# An antibody Fv on the helical face of histone H1

The binder covers a helical surface of histone H1 from Bacteroidota, where a small patch of isoleucine and leucine lies among acidic, basic and amide side chains.

Target sequence: MEEKFAQLKSIVTILETDMEKFVHKGNKSAGIRLRKNLQEMRELAADLRKEILATRNNTKMKVKV

Starting Fv: VH: QVQLVQSGAEVKKPGASVKVSCKASGYTSDQDRIHWVRQAPGQGLEWMGRIWIGANLTKYAPRLQDRVTMTRDTSTSTVYMELSSLRSEDTAVYYCARDDGDDDLYWGQGTTVTVSS VL: DVVMTQSPLSLPVTLGQPASISCKSSQSLDDEDGDTSLNWFQQRPGQSPRRLIYWVSNRDSGVPDRFSGSGSGTDFTLKISRVEAEDVGVYYCMQDHPRHSTFGQGTRLEIK

Predicted structure:
């Protein structure tokens, strides 16, 4: 869970250079890379959402202190 | 221009592990992915997995996920593929391939791993 | 797992004639955004593989325009408009799902 969150943060930082190239310099290759990298972030975020739900359901069922 | 140089051929016994290195020379980026693909003698290509170097994010083929680990050493521009619990069917040429996020894909020379009793 | 099935597995072709290779996936390769990650690779005898086509129809740098890709959903095709002697080798399709990738079993192209 924490590792996936750290990976999401790293990917956002990696995207900064291509975001600049795409938005301010019209670099079309940067746009292609951005879409590919954002697709990977979406999968990673989906996995993290599943882990959070599983953790909440397990904690809720255990009725812990 | 990127070149990939892989470590040398290896001979292993069943049950052992192998660790193959793939070193990049030239310009590198935190966008880069290294794929590992193997080819058994007379057989087709099998995708083993991939590491996104900048994110340290790995994806593995489901058939291999319990036995394969891919790691990076950014200080040496080297990635590693380790395959454990070797079997005779793991005898193959192992390739690394670098995807730099553009329309090019660069390949290493291949590393022959032989698993024999 | 997504299974990639190629046909034919062996393809003898006369020099200068067209060639066509089929690739079928066990499930749709179209993603939620309408993107389709289907690639084609060539392996010449004694060489490392080479990517020819990415995302169904885009040629890699230096790939001749006699190579073209098409398809959608589960059905994909690689075409060579005029086969040359240097085209001898094995051709693979590969699906490139964000979680894992899978190669087809390969099609051996030969000059008859």
């Amino acid at each position: 869970m924490e590792e996936k969150f750290a990976q999401l943060k790293s990917i956002v930082t990696i995207l900064e250079t291509d975001m600049e190239k795409f938005v301010h310099k019209g670099n079309k290759s940067a746009g292609i890379r951005l879409r590919k990298n954002l697709q990977e972030m979406r999968e990673l975020a989906a996995d993290l959402r599943k882990e959070i739900l599983a953790t909440r359901n397990n904690t809720k069922m255990k009725v812990k202190v | 221009q990127v070149q990939l140089v892989q470590s040398g051929a290896e001979v292993k016994k069943p049950g052992a592990s192998v660790k193959v290195s793939c070193k990049a020379s030239g310009y590198t980026s935190d966008q880069d992915r290294i794929h590992w693909v193997r080819q058994a003698p007379g057989q087709g290509l099998e995708w083993m997995g991939r590491i996104w170097i900048g994110a340290n994010l790995t994806k593995y083929a489901p058939r291999l996920q319990d036995r394969v680990t891919m790691t990076r050493d950014t200080s040496t521009s080297t990635v590693y593929m380790e395959l454990s619990s070797l079997r005779s069917e793991d005898t193959a040429v192992y390739y690394c391939a670098r995807d730099d996020g553009d329309d090019d894909l660069y390949w290493g020379q291949g590393t022959t791993v032989t698993v024999s009793s | 797992d997504v299974v990639m099935t190629q046909s034919p597995l062996s393809l003898p072709v006369t020099l200068g004639q067209p060639a066509s290779i089929s690739c079928k996936s066990s499930q749709s390769l179209d993603d939620e955004d309408g993107d389709t990650s289907l690639n084609w690779f060539q392996q010449r005898p004694g060489q490392s593989p080479r990517r020819l086509i990415y995302w169904v129809s885009n040629r890699d740098s230096g790939v001749p325009d006699r190579f073209s890709g098409s398809g959608s959903g589960t059905d994909f095709t690689l075409k060579i408009s005029r086969v040359e002697a240097e085209d001898v080798g094995v051709y693979y399709c590969m699906q490139d799902h964000p979680r894992h990738s899978t190669f087809g079993q390969g099609t051996r192209l030969e000059i008859k």

HC and LC mark the binder's heavy and light chains, each numbered sequentially. Every round edits the running best and is compared with it. All structures and outcomes here are computed predictions, and real binding may differ.

## Round 1: HC p.Leu57Asp

HC Leu57, in CDR-H2, lightly touches target Gln7, Ile11, Glu40 and Leu44. Replacing it with aspartate is predicted to impair binding, and leucine stays. No reliable pose emerges, but a carboxylate probably sits poorly between hydrophobic side chains and target Glu40.

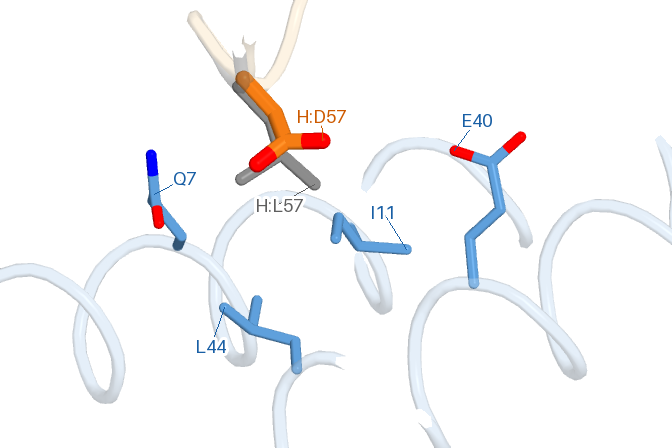
HC p.Leu57Asp near target Gln7, Ile11, Glu40 and Leu44, with the old side chain gray, the new one orange and target residues blue. Each close-up shows one of several predicted models, with close polar atoms joined by dashes; the text goes by what most predictions agree on, which may be fewer bonds.

## Round 2: HC p.Gly101Tyr and LC p.Asp96Ser

HC Gly101, in CDR-H3, grazes target Arg33, while LC Asp96, in CDR-L3, has no stable target contact. The pair is predicted to be helpful and gives the new running best.

The tyrosine hydrogen-bonds to target Asp18, Lys21 and Arg33 and lies against Asp18 and Arg33, while HC Asp102 loses its salt bridge to that arginine. The ring and hydroxyl plausibly outweigh this loss, although this round cannot separate the two edits.

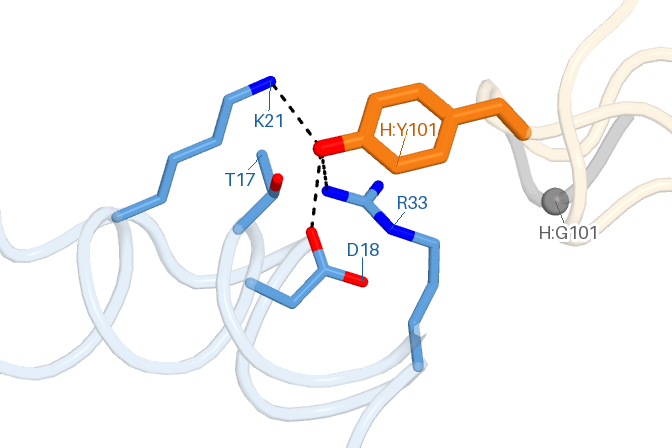
HC p.Gly101Tyr near target Thr17, Asp18, Lys21 and Arg33, with the old binder laid onto the new pose.

## Round 3: HC p.Tyr101Gly and LC p.Ser37Tyr

HC Tyr101 engages target Asp18, Lys21 and Arg33, whereas LC Ser37, in CDR-L1, has no lasting target partner. Together the edits are predicted to be harmful, and neither is kept. The glycine only brushes target Arg33 and LC Tyr37 finds no steady contact, so the lost bonds apparently go uncompensated.

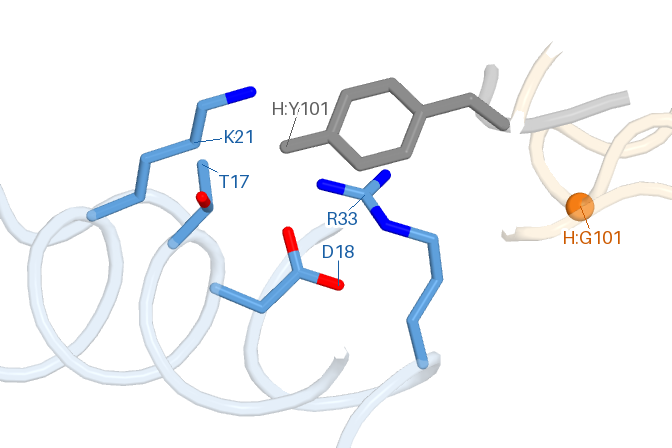
HC p.Tyr101Gly beside target Thr17, Asp18, Lys21 and Arg33.

## Round 4: LC p.Pro98Gly

In the running best, LC Pro98 of CDR-L3 just reaches target Glu43. Glycine is predicted to improve binding and is carried forward. Its own contact is equally faint, but LC Asp33 now rests against target Arg35. A more flexible backbone may let neighbouring loops settle.

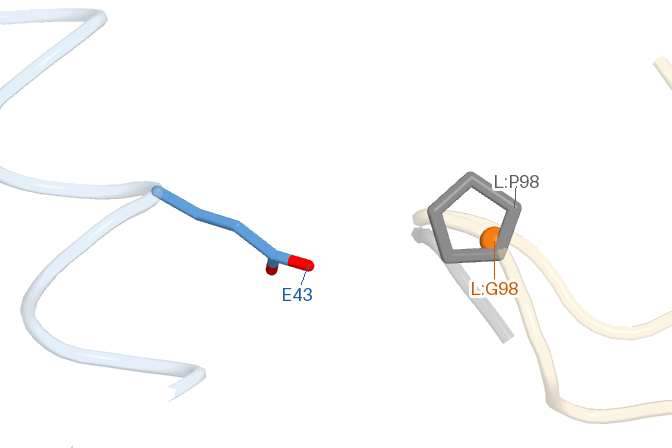
LC p.Pro98Gly beside target Glu43.

## Round 5: HC p.Trp52Thr and HC p.Tyr101Gln

HC Trp52, in CDR-H2, lies across target Ile11, Ile14, Asn37 and Glu40, and HC Tyr101 bonds to target Asp18, Lys21 and Arg33. Replacing both is predicted to be very harmful, so both stay. The variant cannot be placed reliably. Losing two rings probably removes much of the packing, though each edit's share is unknown.

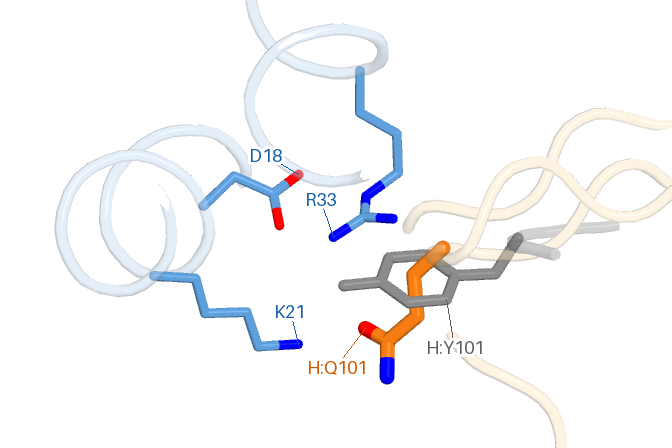
HC p.Tyr101Gln with target Asp18, Lys21 and Arg33.

## Round 6: HC p.Tyr101Gly

Here the only edit removes the side chain that meets target Asp18, Lys21 and Arg33. This is predicted to impair binding, and tyrosine is retained.

Glycine scarcely reaches target Arg33. HC Asp102 regains its salt bridge there, while HC Gln31 loses its packing against target Ile14. This comparison isolates the tyrosine and suggests that its contacts are worth more than the recovered salt bridge.

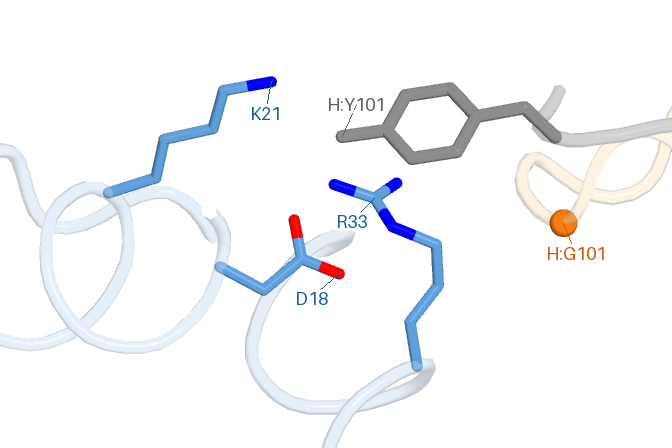
HC p.Tyr101Gly with target Asp18, Lys21 and Arg33.

## Round 7: HC p.Gln31Trp and HC p.Asn56His

HC Gln31, in CDR-H1, touches target Ile14 and hydrogen-bonds to target Asp18 and Asn37. HC Asn56, in CDR-H2, makes a backbone hydrogen bond to target Gln7. The combination is predicted to impair binding severely and is dropped.

Tryptophan packs against target Ile14 and Arg33 without the glutamine's hydrogen bonds. Histidine keeps the backbone bond, and HC Leu57 stops packing against target Leu44. The missing amide is a likely cause, but either edit could contribute.

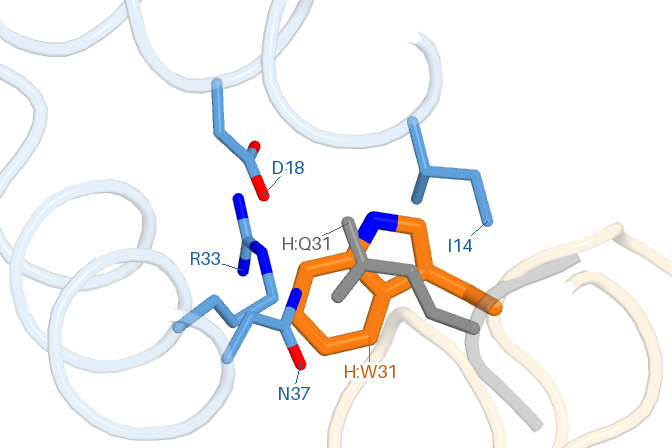
HC p.Gln31Trp among target Ile14, Asp18, Arg33 and Asn37.

## Round 8: HC p.Arg33Leu and LC p.Trp55Met

HC Arg33, in CDR-H1, forms a salt bridge with target Glu40 and a hydrogen bond with target Asn37, close to the like charge of target Lys36. LC Trp55, in CDR-L2, leans on target Ile32. These edits are predicted to be strongly harmful, leaving the running best unchanged. There is no dependable pose, but the lost bonds and aromatic surface may outweigh any relief from repulsion.

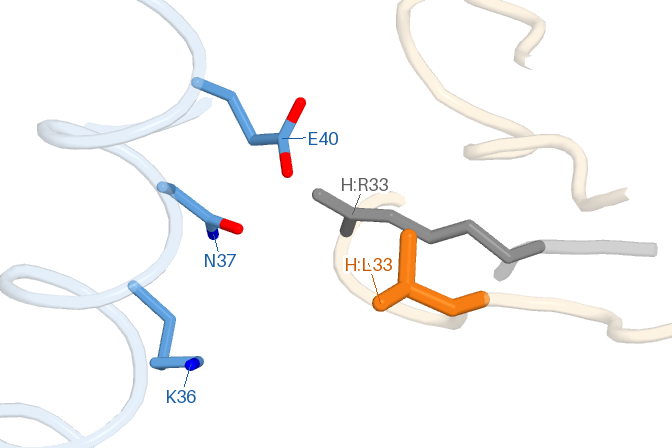
HC p.Arg33Leu near target Lys36, Asn37 and Glu40.

## Round 9: LC p.Asp30Val

LC Asp30, in CDR-L1, makes no consistent contact with the target. Valine is predicted to be helpful and joins the running best. It has no steady partner either, and HC Asp99 loses its salt bridge to target Lys36. The contacts do not explain the gain.

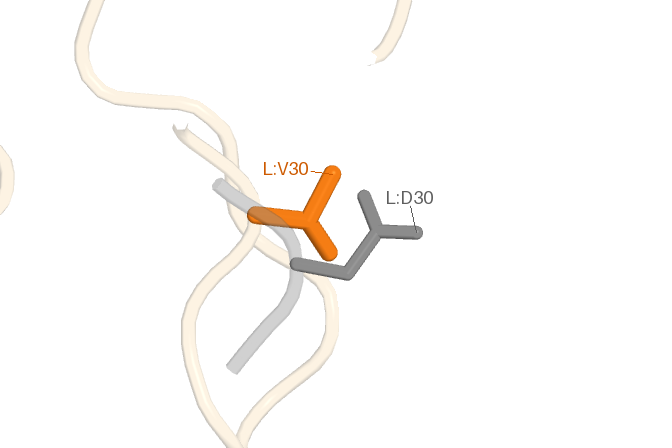
LC p.Asp30Val, with no target residue close enough to draw.

## Round 10: HC p.Asp30Tyr

HC Asp30, in CDR-H1, sits against target Ile14. A tyrosine here is predicted to impair binding greatly, so aspartate remains. The ring still meets the isoleucine, but HC Gln31 loses its hydrogen bond to target Asn37. The extra bulk may disturb this neighbour.

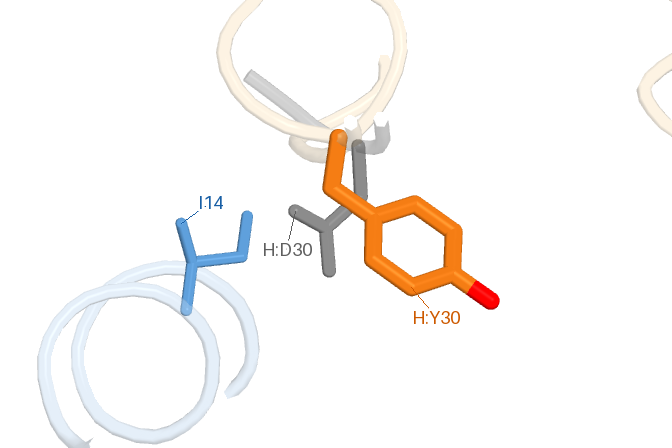
HC p.Asp30Tyr beside target Ile14.

## Round 11: HC p.Arg33Thr

HC Arg33, the partner of target Asn37 and Glu40, now changes alone. The edit is predicted to be very harmful and is discarded. No trustworthy pose results. Like leucine, threonine is shorter and uncharged, so it presumably cannot replace the arginine's pairing with target Glu40.

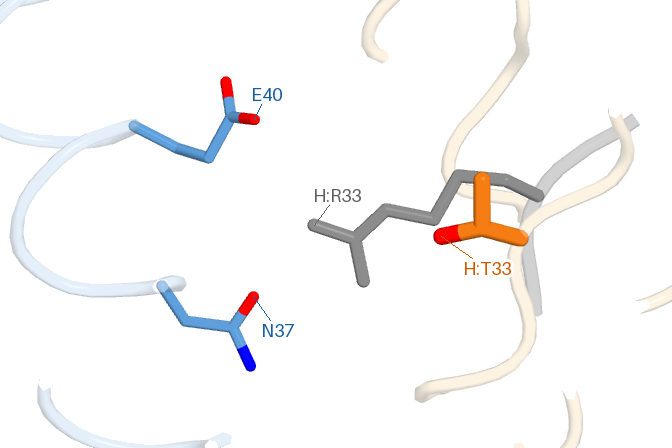
HC p.Arg33Thr with target Asn37 and Glu40.

## Round 12: HC p.Asn56Met

HC Asn56 meets target Gln7 through a backbone hydrogen bond. Methionine is predicted to be harmful, and the running best stands. The bond survives, as it does with histidine, so the contacts leave this result unexplained.

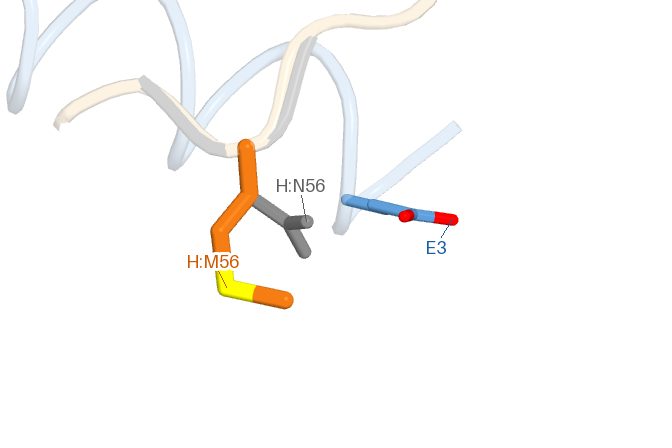
HC p.Asn56Met near target Glu3.

## Round 13: HC p.Trp52Met and HC p.Ala55Val

HC Trp52 covers target Ile11, Ile14, Asn37 and Glu40, and its CDR-H2 neighbour HC Ala55 touches target Ile11. Binding is predicted to be sharply impaired, and neither edit is kept.

Methionine packs only against target Glu40, while valine reaches target Gln7, Ser10 and Ile11. HC Asp30 loses its packing with target Ile14, and HC Gln31 its bond to target Asp18. Salt bridges appear from HC Asp99 and Asp103 to target Lys36, and from HC Asp102 to target Arg33. They seem a poor exchange for the ring's broad coverage, although crowding by valine may also matter.

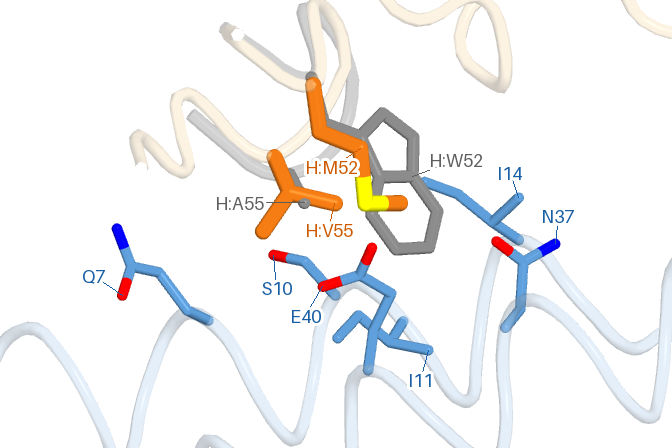
HC p.Trp52Met and HC p.Ala55Val with target Gln7, Ser10, Ile11, Ile14, Asn37 and Glu40.

## Round 14: HC p.Trp52Glu

This edit puts an acid in place of the ring spanning target Ile11, Ile14, Asn37 and Glu40. It is predicted to be highly harmful, so tryptophan stays. The pose is uncertain. Glutamate may repel target Glu40, but every replacement tried here lacks a broad aromatic face, which is the likelier common problem.

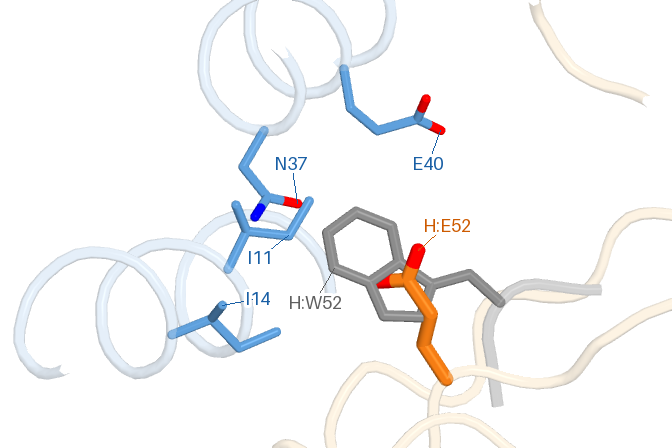
HC p.Trp52Glu among target Ile11, Ile14, Asn37 and Glu40.

## Round 15: HC p.Asp99Leu and HC p.Asp103Asn

In CDR-H3 of the running best, HC Asp99 only skims target Lys36, and HC Asp103 has no regular target contact. Neutralizing both is predicted to improve binding, and both edits are kept. Neither new residue contacts the target steadily, so the interface offers no direct explanation. Less repulsion within this acidic loop is one possibility.

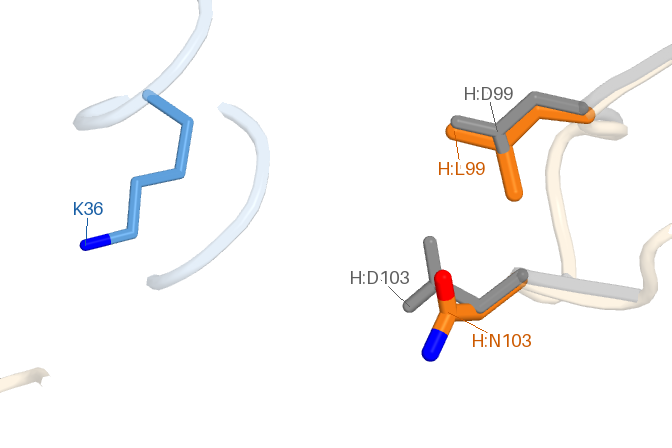
HC p.Asp99Leu and HC p.Asp103Asn near target Lys36.

## What this target wants from a binder

The overall best design carries HC p.Asp99Leu, p.Gly101Tyr and p.Asp103Asn with LC p.Asp30Val, p.Asp96Ser and p.Pro98Gly. Together they are predicted to improve binding greatly over the start, and the interface is modelled with confidence.

Best Fv: VH: QVQLVQSGAEVKKPGASVKVSCKASGYTSDQDRIHWVRQAPGQGLEWMGRIWIGANLTKYAPRLQDRVTMTRDTSTSTVYMELSSLRSEDTAVYYCARLDYDNDLYWGQGTTVTVSS VL: DVVMTQSPLSLPVTLGQPASISCKSSQSLVDEDGDTSLNWFQQRPGQSPRRLIYWVSNRDSGVPDRFSGSGSGTDFTLKISRVEAEDVGVYYCMQSHGRHSTFGQGTRLEIK

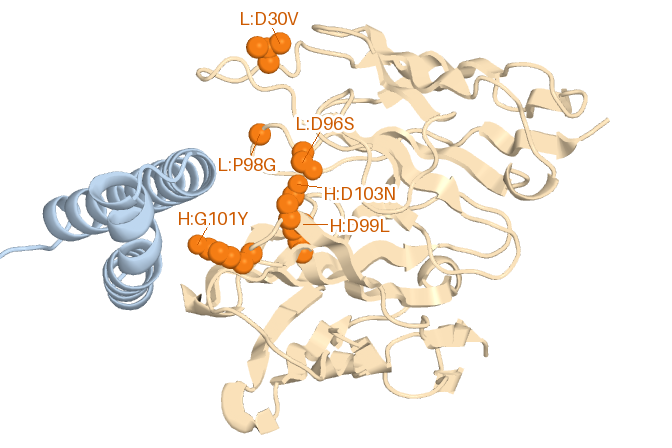
The whole final complex, with the target pale blue, the binder pale orange and side chains that differ from the start as orange spheres.

The predictions favor two aromatic anchors: a broad ring at HC Trp52 over target Ile11 and Ile14, and a hydrogen-bonding ring at HC Tyr101 against target Asp18, Lys21 and Arg33. They also favor a long, positive side chain at HC Arg33 for target Asn37 and Glu40, with HC Arg50 and Lys59 sharing that glutamate.

Around this core, the best model keeps an amide at HC Gln31 for target Asp18 and Asn37, and a hydrophobic HC Leu57 against target Leu44. The light chain supplies complementary charges, pairing LC Glu32, Asp33 and Arg99 with target Arg42, Arg35 and Asp47, respectively. Variants that shed loop acids with little target contact fare better, as does glycine at LC position 98, though the reasons are uncertain.

The predictions argue against shrinking either anchor, replacing HC Arg33 with a short neutral residue, or placing aspartate at HC position 57, tyrosine at HC position 30 or methionine at HC position 56.